How do you grip a protein surface that mixes exposed backbone, oily side chains and scattered charges? The backbone needs hydrogen-bond partners, the oily patches need cover, and any buried charge must be compensated for the water it loses. That was the problem posed by this site on a bacterial restriction endonuclease subunit S.

Here is the target: MKFELKEVKLQEIANVIDSLHQTPNYSSEGYPMVRVTDIKGGFIKLDNALRVEEKVYKIFTKKYKPQKGDILMTRVGSYGNVALVNTEEDFCLGQNTVVINPKKVDSDFLFYYLQTPIIKKSN

And here is the starting 77-residue minibinder: DIRLYLFPDDEEDFNSFFREIFAYAKKLLEEAKRNGYKSLDDVLEIVRAPKKRNKEFRKVNEAMFEIIEIALRQLAQ

Predicted starting complex, target first:
Amino acid sequence: MKFELKEVKLQEIANVIDSLHQTPNYSSEGYPMVRVTDIKGGFIKLDNALRVEEKVYKIFTKKYKPQKGDILMTRVGSYGNVALVNTEEDFCLGQNTVVINPKKVDSDFLFYYLQTPIIKKSN
Amino acid sequence: DIRLYLFPDDEEDFNSFFREIFAYAKKLLEEAKRNGYKSLDDVLEIVRAPKKRNKEFRKVNEAMFEIIEIALRQLAQ
Repeated sequence: MKFELKEVKLQEIANVIDSLHQTPNYSSEGYPMVRVTDIKGGFIKLDNALRVEEKVYKIFTKKYKPQKGDILMTRVGSYGNVALVNTEEDFCLGQNTVVINPKKVDSDFLFYYLQTPIIKKSN
Repeated sequence: DIRLYLFPDDEEDFNSFFREIFAYAKKLLEEAKRNGYKSLDDVLEIVRAPKKRNKEFRKVNEAMFEIIEIALRQLAQ
């Protein structure tokens, strides 16, 4: 069995969905909103994320609701910060973040591959 | 857009290969954790231990090892 190296664009092997470009009002209770500062590698941690009311949550998840197996990525400053969604907990994404929903490629593989120095990145 | 350098001639076969190697690597890490972490480097050496090599595939195997190493370092935290 032979494996060949192949250059592909991310959107060919995953659905890539940008977050809404707006800043909501935060609340003391409600659904976590994952922001750039919450995406630090490893599994996503929701305990200390800022929260939004359900009304805001529904607006921010109308296009796509992040799900287990998805990869979250930052789009500002240093790109390449990622986190793996390894939870069934509901949350939404704040601005300057992206969710990567793998199509056929293994989620764990893609998650760790995006963190290697062998990838090429362009904006 | 991000460009990726991947190993897919057959995505199903590749996913199966990755999952097998990754499961084995995770098993070794869990054993090391239970034994108080003799050394993460020892686990990585076991994962990296050569199997029968195909020269056409050497570059692919090195990249896969790098991915597994990053994974093990994160899971060990």

Every structure and binding effect I describe was calculated, with nothing measured. The binder's first strand paired with the target's backbone, while its first and third helices lay around the target's F109, Y112 and Y113. Each mutant was compared with the best design so far, the baseline. Swapped residues always belong to the binder, and the partners they touch belong to the target.

We began with D9→G, E11→A, F17→A and L75→Y. D9 had no lasting partner, E11 grazed I13 and K104, F17 rested on F3, and L75 brushed Y112. This mutant was predicted to bind much more weakly and was dropped. It had no reliable pose, so I cannot single out a cause.

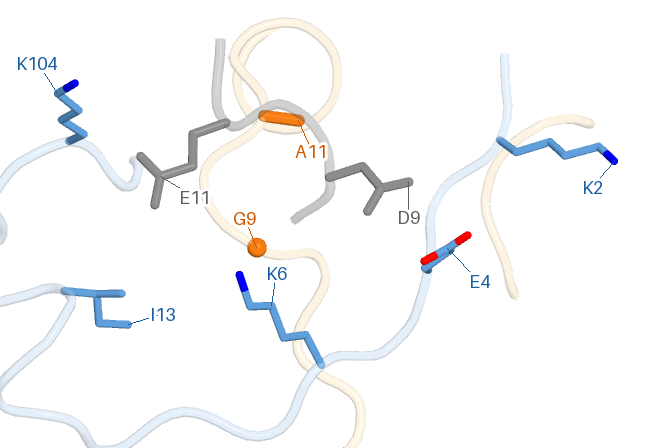
D9→G and E11→A on the baseline pose near target E4, I13 and K104, with old side chains gray, new ones orange and target residues blue. Throughout, dashed lines are the polar contacts of just the one model drawn; the description keeps to bonds found in a majority of the models.

Next came P8→K, at a loop proline that just reached E4. The prediction was for weaker binding, so proline stayed. The lysine gained a salt bridge and a backbone hydrogen bond with E4, but binder R3 lost its bridge to target E7, and binder F7 and F14 lost packing. Those losses may have outweighed the gain.

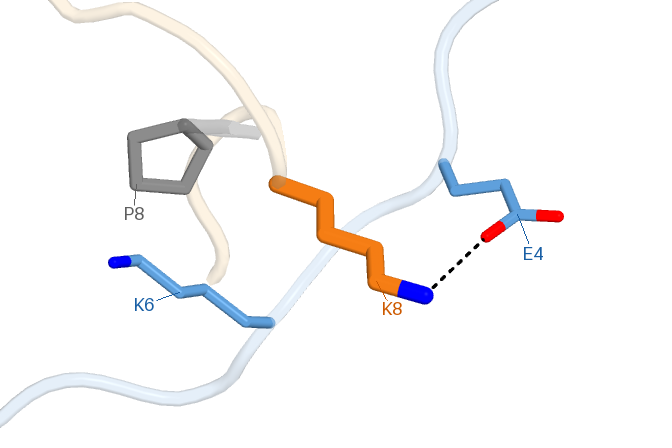
P8→K near target E4 and K6, with the old binder laid onto the new pose.

L6→F and N54→D came together. L6 hydrogen-bonded to the backbone of K6 and packed against V8, I13, F109 and Y113, while N54 skimmed K2. Predicted binding was about the same, and neither swap was kept. The phenylalanine held the backbone bond without that packing, and the aspartate had no steady partner. Perhaps strand pairing mattered more here than the side chain.

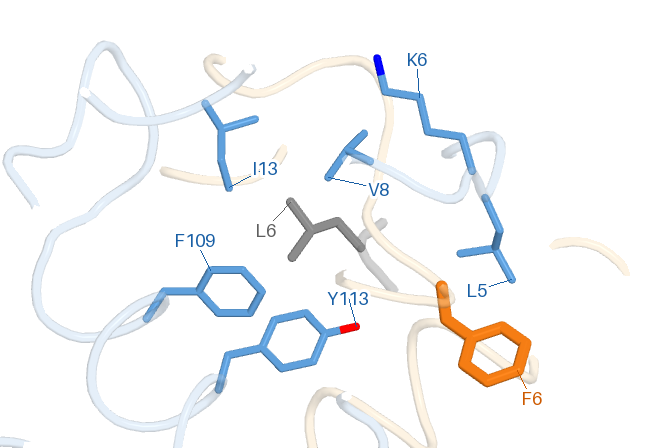
L6→F among target K6, V8, I13, F109 and Y113.

The following mutant combined F7→Y, F18→Y, E66→S and I67→F. F7 had touched L5 and F109; F18, D106, D108 and F109; E66, only the edges of T116 and I118; and I67, F109, Y112 and Y113. It was predicted to bind far more weakly and was set aside. No trustworthy pose emerged. Crowding around target F109 is plausible, but unproven.

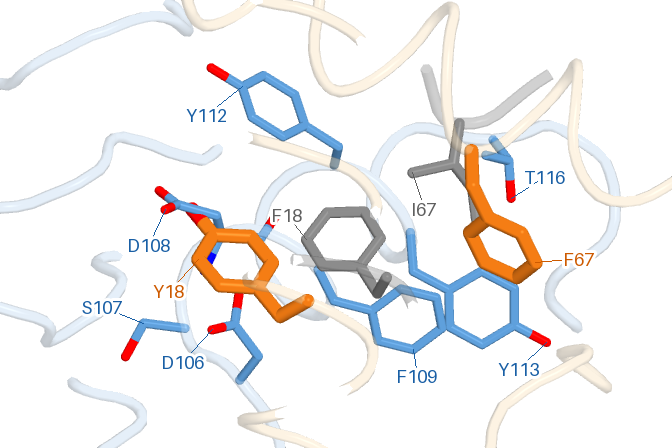
I67→F and F18→Y on the baseline pose, near target D108, F109, Y112 and Y113.

I21→R changed a first-helix residue with no steady target contact. The mutant was predicted to bind more tightly and became the baseline. Arginine had no steady contact either. Binder I2 picked up target L114, while binder F14 and F22 each lost a partner, so the contacts do not explain the gain.

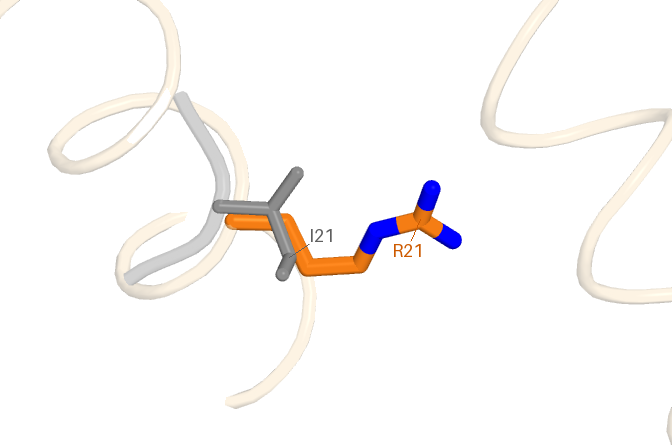
I21→R, with no target residue close enough to draw.

Then we had D1→Y, L4→I, F18→K and I67→Y. D1 had hydrogen-bonded to S122, and L4 paired with V8 while packing on I13, Y113 and I119. F18 and I67 still flanked F109. Much weaker binding was predicted, and the baseline stood. Without a credible pose, I can only suspect the charge or the extra bulk placed beside the target's aromatic rings.

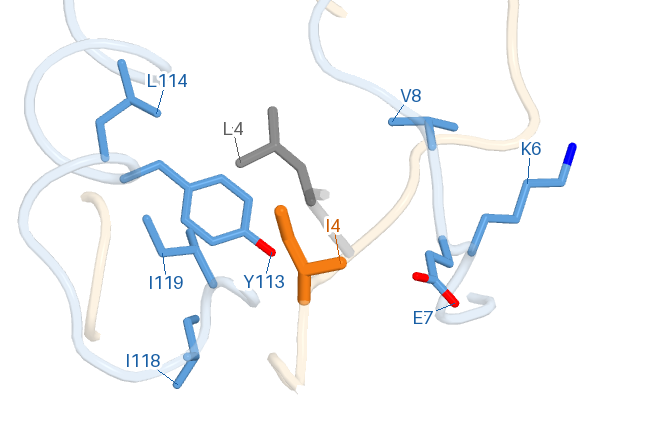
L4→I on the baseline pose, near target V8, Y113 and I119.

What about L75→A alone? That leucine made only glancing contact with F43 and Y112. The mutant was predicted to bind far more weakly, so leucine remained. No dependable pose was found. Such light contacts hardly explain this, though the leucine may have supported the binder's own fold.

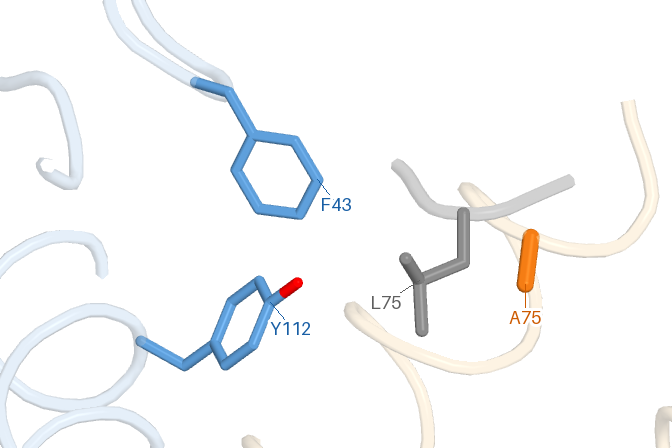
L75→A beside target F43 and Y112.

L6→R, E11→K, F18→A and A71→M followed. L6 had paired with K6 and touched V8, I13 and F109; E11 grazed K104; F18 covered D106, D108 and F109; and A71 sat against Y112. This combination was predicted to bind much more weakly and was discarded. Its pose was unresolved. Arginine in an oily groove could be costly, but any of the four might have contributed.

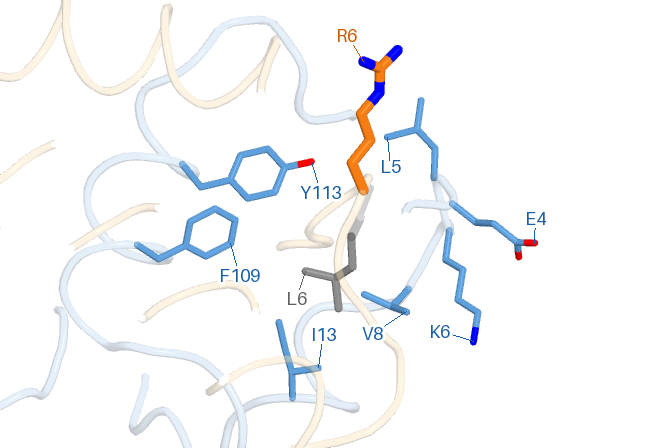
L6→R on the baseline pose, near target V8, I13, F109 and Y113.

E11→A now appeared by itself, removing the glutamate that brushed K104. Predicted binding was essentially unchanged, and the swap was not adopted. Alanine packed against K104, although the binder's strand lost backbone bonds to target S122 and K120. The negative charge seemed dispensable.

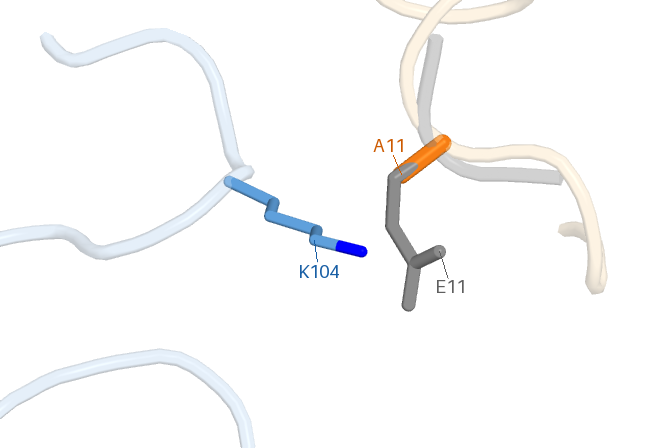
E11→A next to target K104.

In the third helix, I67→V and I70→V each removed one carbon. I67 had contacted F109, Y112 and Y113, and I70 lay on Q115 and T116. Tighter binding was predicted, and both swaps entered the baseline. V67 kept all three aromatic partners, while V70 now touched Y112 and T116. Shorter side chains may have let the helix seat better, though neither was tested alone.

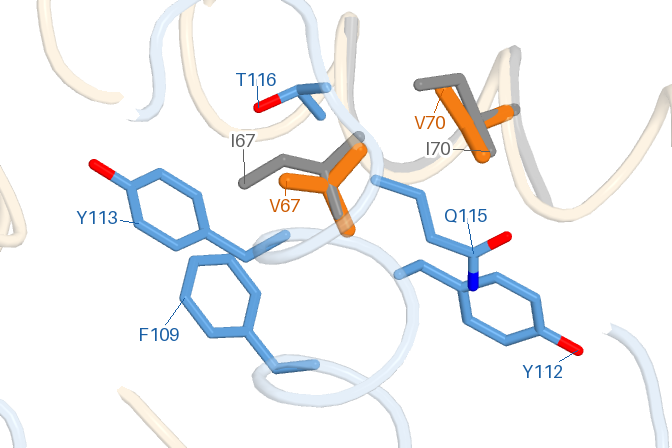
I67→V and I70→V against target F109, Y112, Y113, Q115 and T116.

R3→N replaced an arginine that formed a salt bridge with E7 but also sat near the positive K9. The mutant was predicted to bind about as well, and arginine stayed. Asparagine hydrogen-bonded to E7 and packed against it. Losing an attraction and a repulsion together may have evened out.

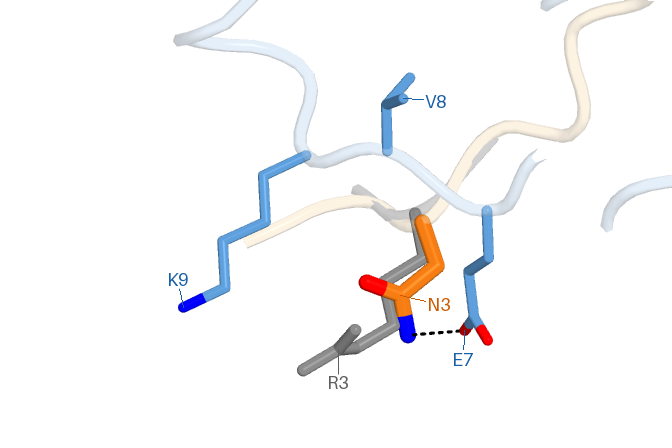
R3→N near target E7, V8 and K9.

A71→L enlarged the small residue facing Y112. This mutant was predicted to bind much more weakly and was rejected. Leucine still touched Y112, but binder D1 lost its backbone bond to target S122, and binder L6 lost target Y113. The extra bulk probably pushed the binder out of position, a reading consistent with the earlier mutant carrying methionine here.

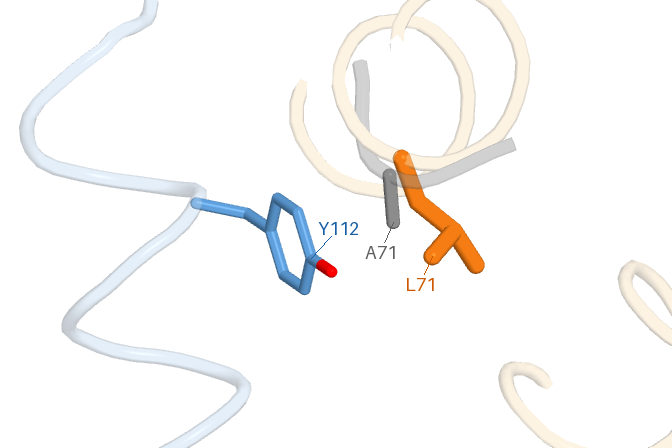
A71→L facing target Y112.

With R19→N, the swap fell on an arginine that packed against D106 and formed a salt bridge with it. Predicted binding held level, and the baseline was retained. Asparagine scarcely reached D106, suggesting that the bridge was worth little, as is common where water competes for charges.

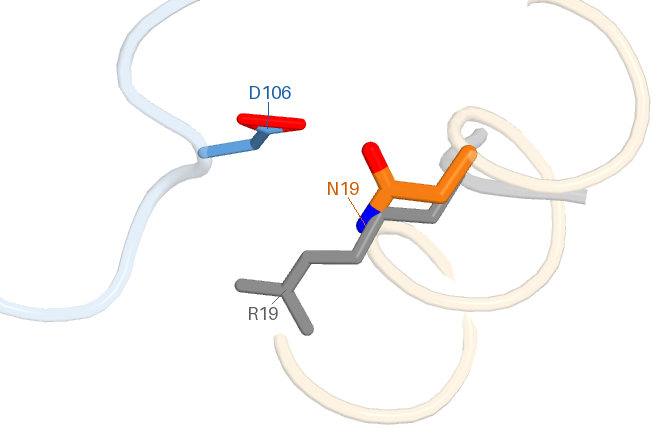
R19→N beside target D106.

Then came L6→I, F18→Y, R19→H and V60→F. L6 had paired with K6 and touched L5, F109 and Y113; F18 covered D106, D108 and F109; R19 bridged to D106; and V60 rested on F3 and L5. The prediction was for far weaker binding, and nothing was carried forward. Y18 and H19 hydrogen-bonded to D108 and D106 respectively, I6 shifted to V8 and I13, and F60 kept only F3. The new polar bonds perhaps could not repay the disturbed packing.

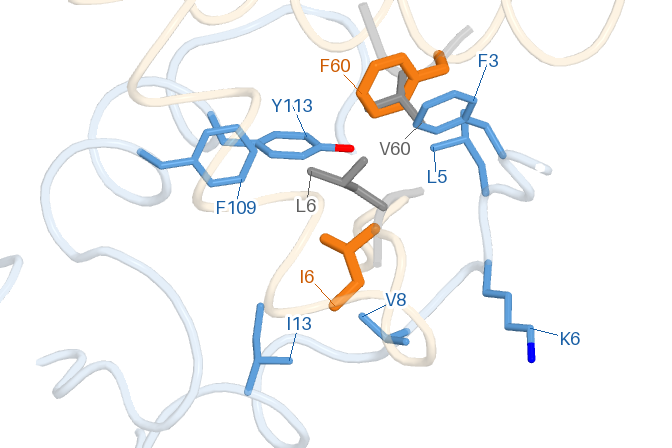
L6→I and V60→F near target F3, L5, V8, I13 and F109.

L4→A trimmed a strand residue that bonded to the backbone of V8 and packed on V8, I13 and Y113. The mutant was predicted to bind much as before, and leucine was kept. Alanine only skimmed its neighbors, and binder D1 lost its bonds to target S122. The contacts do not explain why this cost so little.

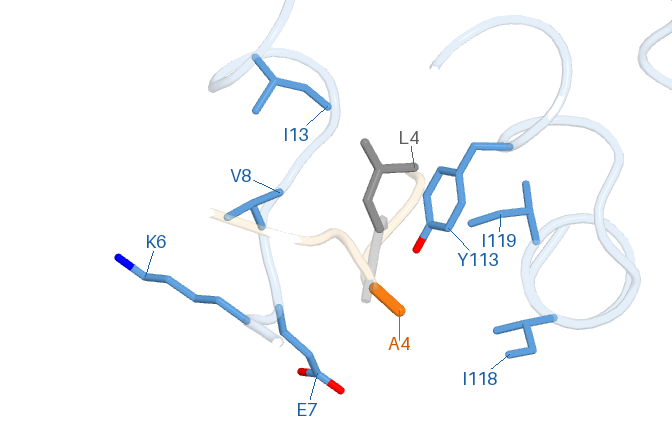
L4→A near target V8, I13, Y113 and I119.

A63→V enlarged a third-helix alanine that had only just reached L5. This mutant was predicted to bind more tightly and took over as the baseline. Valine packed against F109 and I118, so its added methyl groups likely filled a hydrophobic gap, even as binder R3 lost its bridge to target E7.

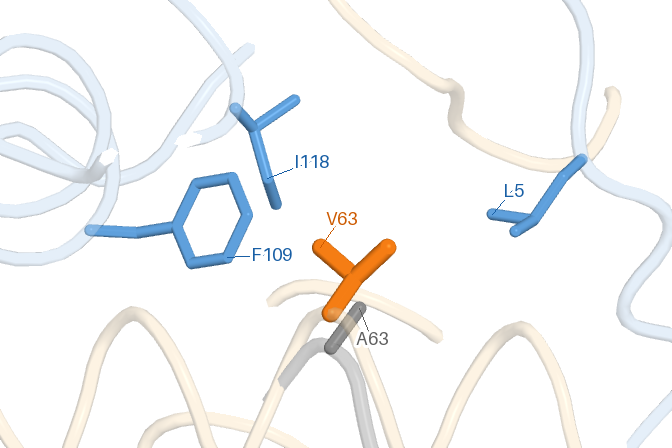
A63→V among target L5, F109 and I118.

L6→V, F7→S, P8→K and K59→D arrived together. L6 had paired with K6 and packed on V8, F7 and P8 grazed E4, and K59 lay on L5. Binding was predicted to be tighter, and all four were kept. V6 held its contacts and added I13, S7 touched F3, and D59 barely reached L5. K8 packed on V8 and bridged to E12, rather than to E4 as it had alone. The loop may have settled differently, but no single swap can take the credit.

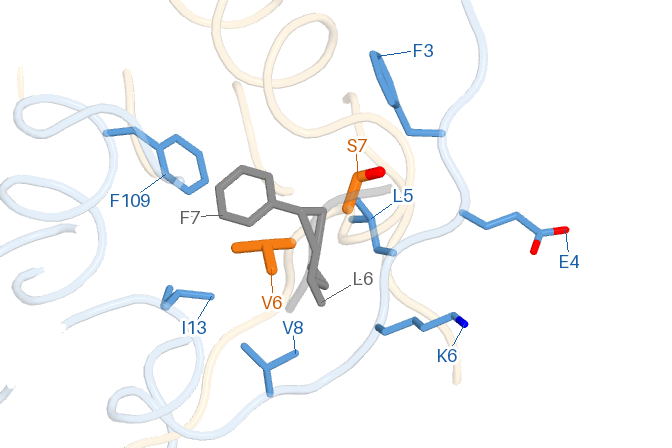
L6→V and F7→S near target F3, K6, V8 and I13.

That mutant was the best overall. It carried L6→V, F7→S, P8→K, I21→R, K59→D, A63→V, I67→V and I70→V, had a confidently modelled interface, and was predicted to bind far more tightly than the starting design.

Here is its sequence: DIRLYVSKDDEEDFNSFFRERFAYAKKLLEEAKRNGYKSLDDVLEIVRAPKKRNKEFRDVNEVMFEVIEVALRQLAQ

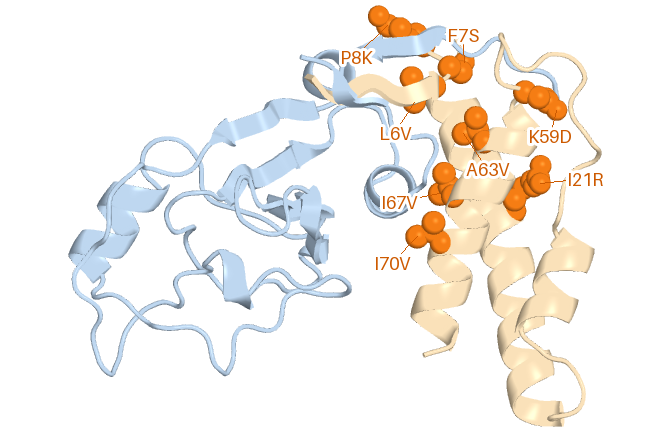
The final complex, with the target pale blue, the binder pale orange and side chains that differ from the start as orange spheres.

So what did this target want? The predictions favored a paired strand backed by closely fitted hydrophobic side chains. Binder positions 1 to 6 supplied backbone bonds to target S122, L10, K120, V8 and K6, with some latitude in the side chains at 3, 4 and 6. In the first helix, binder F14, F17 and F18 covered target F3 and F109. Every mutant that altered F18 was predicted to bind much more weakly, though always with other swaps present.

In the third helix, the predictions favored compact valines at binder 63, 67 and 70, against target F109, Y112, Y113 and T116, along with alanine at 71 and leucine at 75. They also favored arginine at 21, for unclear reasons. The charges at binder 3, 11 and 19 could each go with little predicted effect, and lysine at 8 depended on its context. The predictions argued against enlarging 71 or shrinking 75 and, less certainly, against aromatic rings at 67.